# Mutating a nanobody against ribosomal protein uS9

The target is small ribosomal subunit protein uS9 from bacteria.

Target sequence: MADRIYATGRRKESTARVWITPGTGEVSINGRNLEEYFDRETLRMQAMMPFDVTDTRGQFDVYATIAGGGIAGQAGALRHGIARALSDFDTDKMRPKLKAAGFLTRDPRMVERKKYGKHKARKSTQFSKR

Starting nanobody, numbered sequentially along the chain like the target: EVQLLESGGGEVQPGGSLRLSCAASGFSIRFVEISWYRQAPGKQREWVSTITYRGDTDYAESVKGRFTISRDNAKNTLYLQMSSLRAEDTAVYYCATKLWHFTKRNPHLSDYWGQGTLVTVKP

All structures and binding outcomes here are computational estimates, and none has been measured.

## 1. F31→L and W100→I

The starting nanobody has no reliable placement on the target, so neither F31 in its CDR1 loop nor W100 in CDR3 has known partners. Is pairing F31→L with W100→I likely to harm binding?

Yes, it is predicted to be harmful, and the starting design remains the current lead. Two aromatic side chains become smaller aliphatic ones, but the variant cannot be placed reliably either, so no contacts explain the decline.

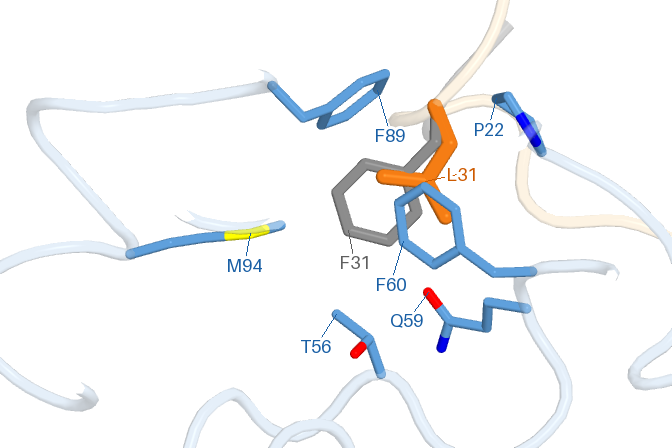
F31→L is shown near target P22, Q59, F60 and F89, with the old side chain gray, the new one orange and target residues blue. In every panel, a dashed line is a polar contact in that particular model; the discussion ignores those that don't recur across predictions.

## 2. F31→L and Y53→R

This round combines F31→L with Y53→R in CDR2, where the tyrosine likewise has no assignable contacts. How does the pair alter the way the binder recognises the target?

Predicted recognition improves greatly, and both mutations pass into the current lead. Binder L31 nestles against target P22, Q59, F60 and F89, a largely hydrophobic patch. Binder R53 forms a salt bridge with target D3, lies against F89 and hydrogen-bonds to that residue's backbone. Nonpolar packing and charge pairing plausibly work together, though this round cannot divide the credit.

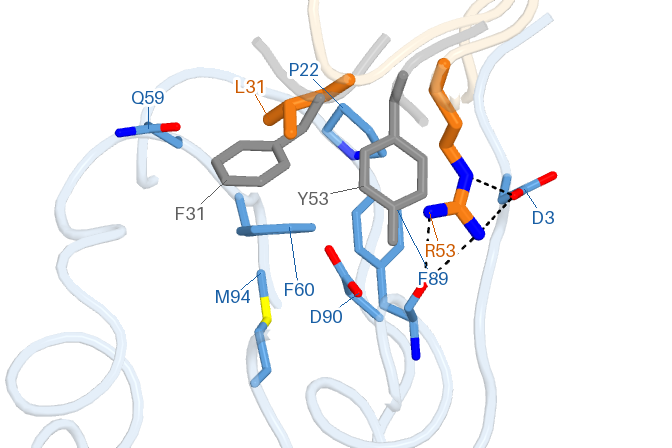
F31→L and Y53→R are shown with target D3, P22, Q59, F60 and F89.

## 3. E33→D

Binder E33 in CDR1 rests against target M1, and their backbones share a hydrogen bond. Is the E33→D variant predicted to be the better binder here?

Yes, it is predicted to be better, and D33 joins L31 and R53 in the current lead. The backbone bond survives while the packing against M1 disappears. A shorter side chain of the same charge may fit more easily beside the target's N-terminus, but no new contact accounts for the gain.

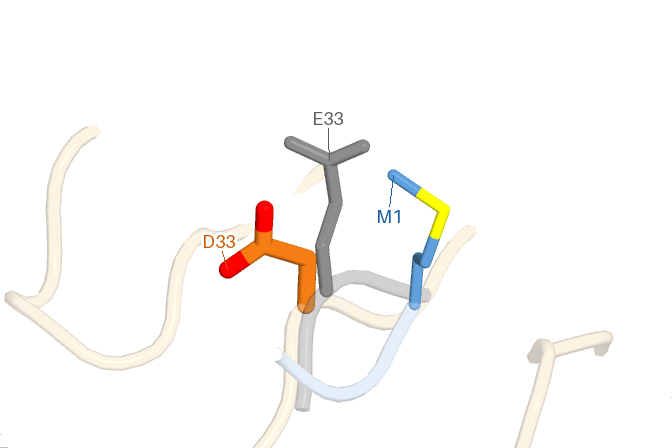
E33→D is shown beside target M1.

## 4. R105→G

Binder R105 in CDR3 has no consistent partner on the target. Is R105→G harmful or helpful to the complex?

It is predicted to be very harmful and is dropped. G105 only grazes target Y63, while binder T97 loses its hydrogen bond to target M1 and binder F102 loses contact with target I20. Glycine's flexibility may loosen the loop that positions those residues.

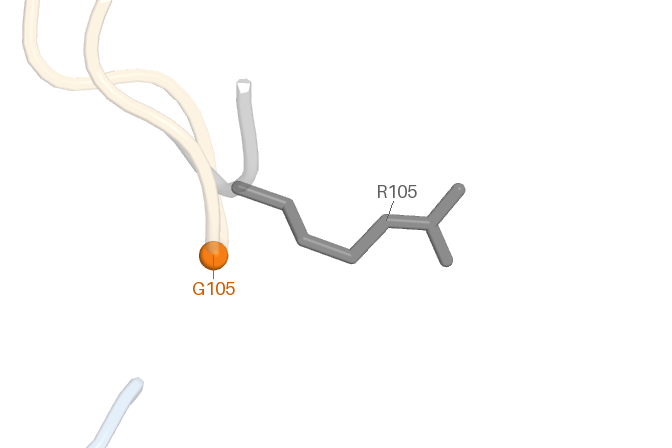
R105→G is shown with no target residue close enough to draw.

## 5. T97→S

Binder T97 in CDR3 hydrogen-bonds to the backbone of target M1. Is complex formation favoured or disfavoured by T97→S?

It is strongly disfavoured in the model, so T97 stays. Serine holds no lasting contact. Binder P107 gains packing against target Y63, but binder S28 loses its bond to target Q59, and binder L109 leaves target M1. Threonine's extra methyl group may help orient the hydroxyl that both residues carry.

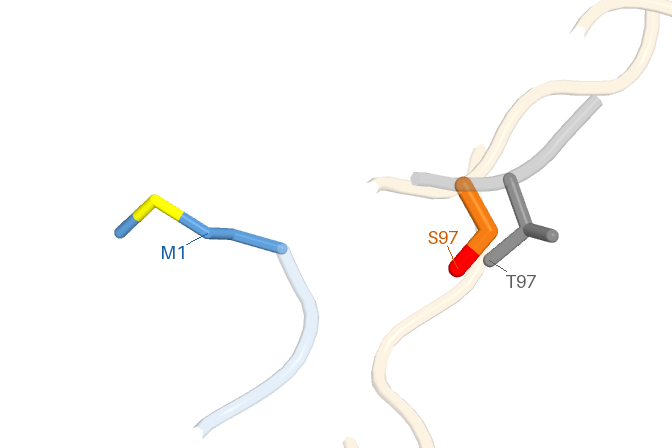
T97→S is shown beside target M1.

## 6. I29→L and T103→R

Binder I29 in CDR1 makes no persistent target contact, and T103 in CDR3 just brushes target Y63. Are I29→L and T103→R together likely to harm binding?

Yes, the predicted harm is large, and neither is kept. L29 still has no regular partner, and R103 only skims target E26. The contacts do not explain the loss, and either mutation could be responsible.

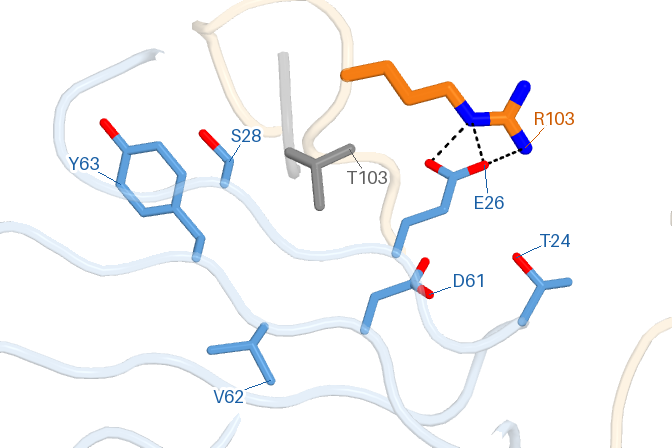
T103→R is shown near target T24, E26, D61 and Y63.

## 7. W100→I and T103→P

Binder W100 hydrogen-bonds to the backbone of target A2 and lies against R4 and T21, whereas binder T103 hardly reaches target Y63. How do W100→I and T103→P alter recognition?

Predicted recognition worsens sharply, and the current lead stands. I100 still meets R4 and T21, but its side chain cannot donate the hydrogen bond. P103 has no stable contact, and binder L109 comes away from target M1. The missing bond, a loop constrained by proline, or both could be the cause.

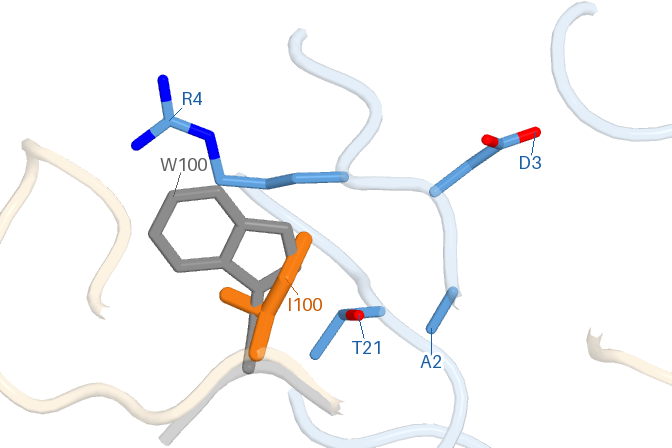
W100→I is shown with target A2, D3, R4 and T21.

## 8. W100→R and F102→L

Near binder W100 and its bond to target A2, binder F102 spreads across target R4, W19, I20, T21, D61, V62 and Y63. Is the variant with W100→R and F102→L predicted to be the better binder?

No, it is predicted to be far worse and is set aside. R100 keeps the packing against target R4 and T21 without the A2 bond, and L102 no longer reaches D61 or V62. Binder R30 and T97 lose their hydrogen bonds, and binder V32 leaves target A2. New contacts from binder S28 to target Q59 and from binder D33 to target M1 apparently cannot compensate. Lost aromatic surface and a positive charge beside R4 may both contribute.

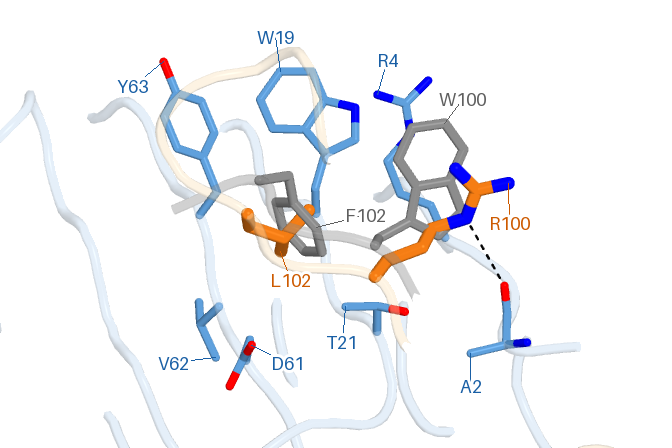
W100→R and F102→L are shown with target A2, R4, W19, T21, D61, V62 and Y63.

## 9. R53→K

Binder R53 pairs with target D3 and engages target F89 through packing and a hydrogen bond to its backbone. Is R53→K harmful or helpful to the complex?

It is computed to be very harmful, so arginine stays. The variant has no dependable binding pose. Positive charge alone seems insufficient: arginine's flat guanidinium group can donate hydrogen bonds in several directions, and may link D3 and F89 in a way lysine cannot.

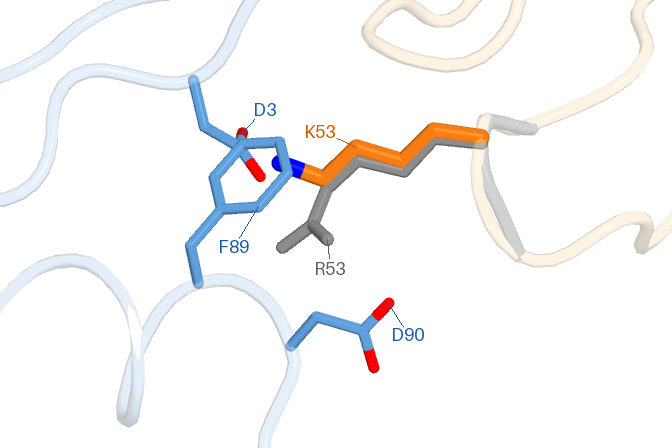
R53→K is laid onto the earlier design's pose beside target D3, F89 and D90.

## 10. W100→F

Binder W100 offers a ring surface to target R4 and T21 and a hydrogen bond to A2. Is complex formation favoured or disfavoured by W100→F?

It is predicted to be disfavoured, and tryptophan is retained. F100 preserves the packing and gains a backbone hydrogen bond to T21, but the A2 bond goes. Binder D33 and T97 also lose their bonds to target M1, and binder V32 parts from A2. An aromatic ring appears to do part of the job, while tryptophan's indole NH may help hold the target's N-terminus in place.

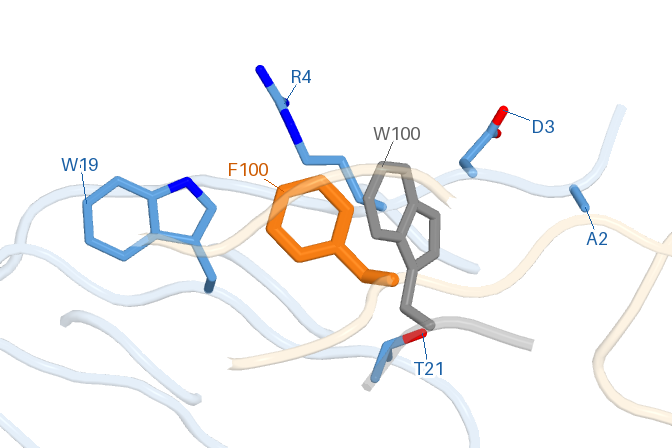
W100→F is shown with target A2, R4, W19 and T21.

## 11. L31→I

Binder L31 sits among target P22, Q59, F60 and F89. Is L31→I likely to harm binding?

Yes, severe harm is predicted, and L31 remains. The model can no longer place the nanobody with confidence. The two side chains match in size and are similarly hydrophobic, so shape is the likely issue: isoleucine branches nearer the backbone and may fit this patch poorly.

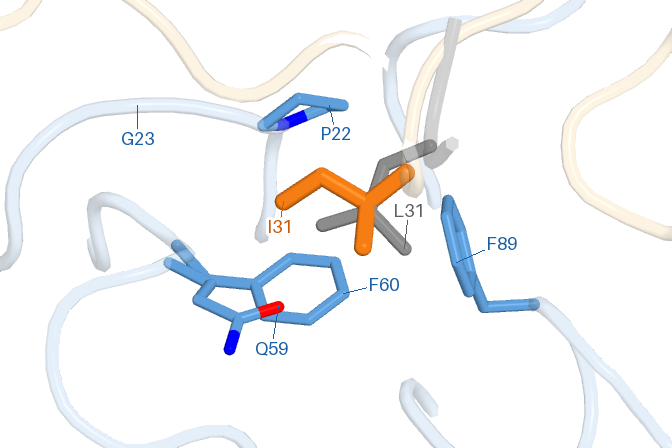
L31→I is shown with target P22, Q59, F60 and F89.

## 12. W100→E

Binder W100 touches the positively charged target R4 as well as A2 and T21. How does W100→E alter recognition of the target?

Modelled recognition becomes much worse, and the current lead is unchanged. E100 contacts all three residues and forms a salt bridge with R4, while binder S28 and R53 gain packing against target Q59 and D3, respectively. However, binder D33 and T97 lose their bonds to target M1, binder V32 leaves A2, and D33 ends up near the like-charged target D3. The salt bridge probably cannot repay this disruption around the N-terminus.

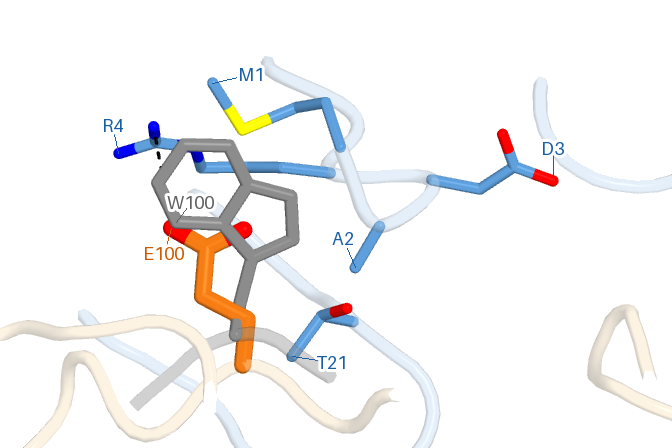
W100→E is shown with target M1, A2, D3, R4 and T21.

## 13. L99→T

Binder L99 in CDR3 makes only glancing contact with target A2. Is the L99→T variant predicted to bind better?

No, it is predicted to bind far worse and is discarded. No trustworthy pose emerges. So light a contact does not explain the drop, though leucine may support the loop's shape in a way that small, polar threonine cannot.

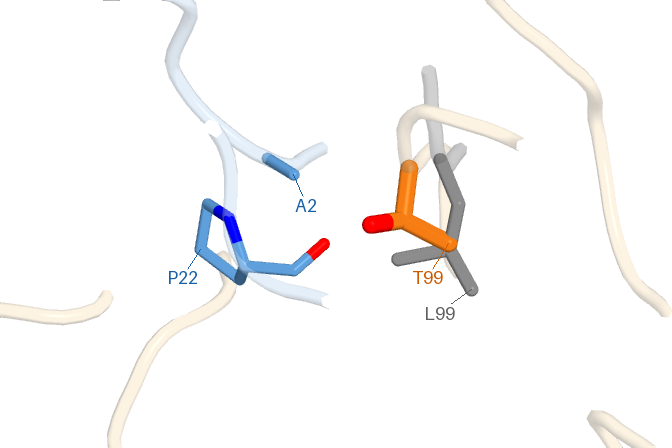
L99→T is laid onto the earlier design's pose near target A2 and P22.

## 14. V32→T and R54→E

Binder V32 in CDR1 presses against target A2 and P22, while binder R54 in CDR2 lightly touches target F89. Are V32→T and R54→E harmful or helpful to the complex?

Together they are predicted to be very harmful, and neither carries forward. The nanobody's placement becomes uncertain. One mutation puts a hydroxyl into a nonpolar contact and the other reverses a charge next to binder R53, so either could be to blame.

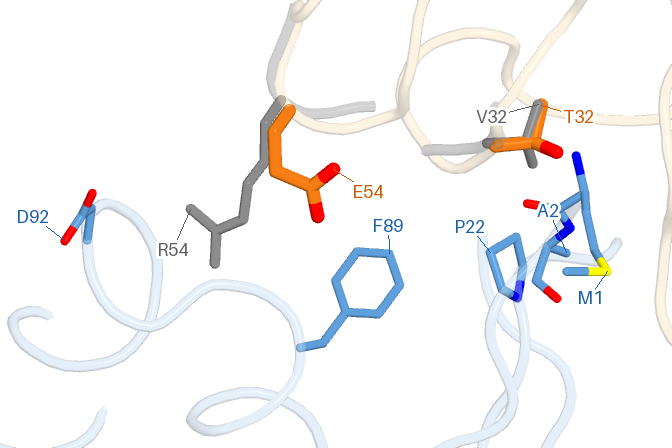
V32→T and R54→E are laid onto the earlier design's pose near target A2, P22, F89 and D92.

## 15. R30→S

Binder R30 in CDR1 hydrogen-bonds to target Q59. Is complex formation favoured or disfavoured by R30→S?

Neither, as predicted binding is about the same, and the current lead keeps R30. Serine finds no regular partner, and binder S28 also loses its bond to Q59. These hydrogen bonds seem to add little, perhaps because water can replace them.

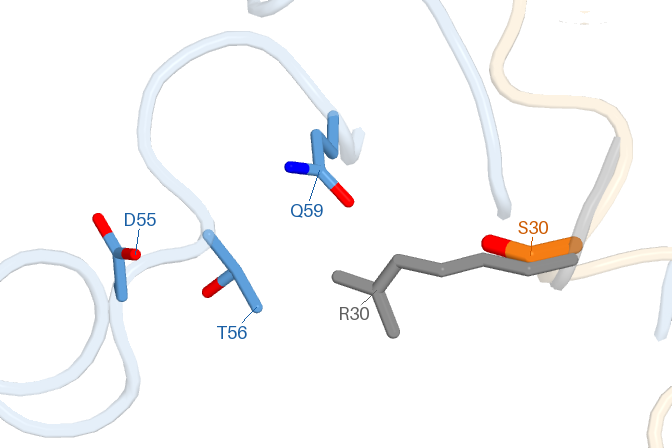
R30→S is shown with target D55, T56 and Q59.

## 16. G26→S and W100→E

Binder G26 in CDR1 skims target G23 and T24, and binder W100 engages target A2, R4 and T21. Is combining G26→S with W100→E likely to harm binding?

Yes, a large loss is predicted, and the pair is dropped. S26 keeps the same faint contacts. E100 lies against A2, R4 and T21, this time without a salt bridge. Binder S28, R30 and R53 gain contacts with target Q59, D55 and D3, respectively, but binder V32, D33 and T97 again lose contacts with the target's N-terminus. W100→E alone does similar damage in round 12, so it could explain the result, leaving the effect of G26→S unknown.

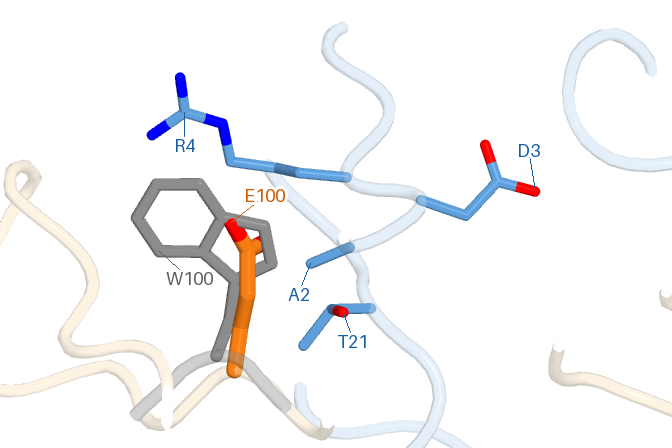
W100→E is shown with target A2, D3, R4 and T21.

## The resulting design and what uS9 wants

The best design is the one from round 3, carrying F31→L, E33→D and Y53→R. It is predicted to bind far better than the start, with moderate confidence in its modelled interface.

Final sequence: EVQLLESGGGEVQPGGSLRLSCAASGFSIRLVDISWYRQAPGKQREWVSTITRRGDTDYAESVKGRFTISRDNAKNTLYLQMSSLRAEDTAVYYCATKLWHFTKRNPHLSDYWGQGTLVTVKP

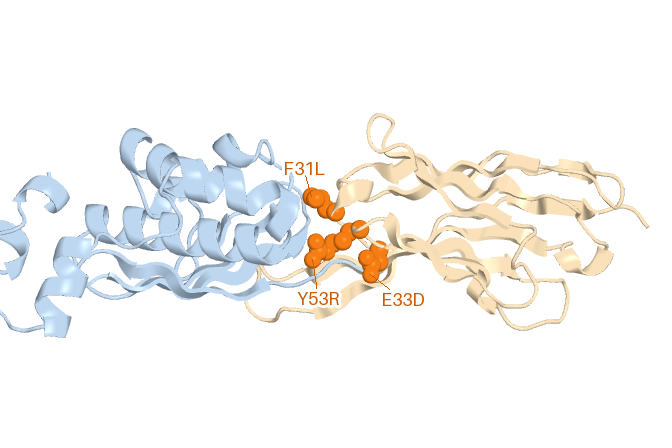
The whole complex shows the target in pale blue and the binder in pale orange, with the side chains from F31→L, E33→D and Y53→R as orange spheres.

The predictions favour a binder that holds the target's N-terminus while covering the nonpolar surfaces nearby. Binder D33 and K98 pair backbone to backbone with target M1 and A2, supported by T97's hydrogen bond and by packing from binder V32 and L109. Aspartate is preferred to glutamate at position 33, and threonine to serine at 97.

Elsewhere on the binder, they favour leucine at 31 for the patch around target P22, F60 and F89, and arginine at 53 to link target D3 and F89. Tryptophan at 100 supplies both ring surface and a hydrogen bond, and every variant replacing it fares worse. Binder F102 covers the target strands around W19 and Y63, although its contribution is never tested alone.

The predictions argue against even conservative swaps such as L31→I, R53→K and T97→S, and against gaining a salt bridge at the expense of the N-terminal contacts. They also disfavour L99→T and R105→G, where the original residues scarcely meet the target but may shape CDR3. Binder position 30 appears more forgiving, accepting serine with little predicted change.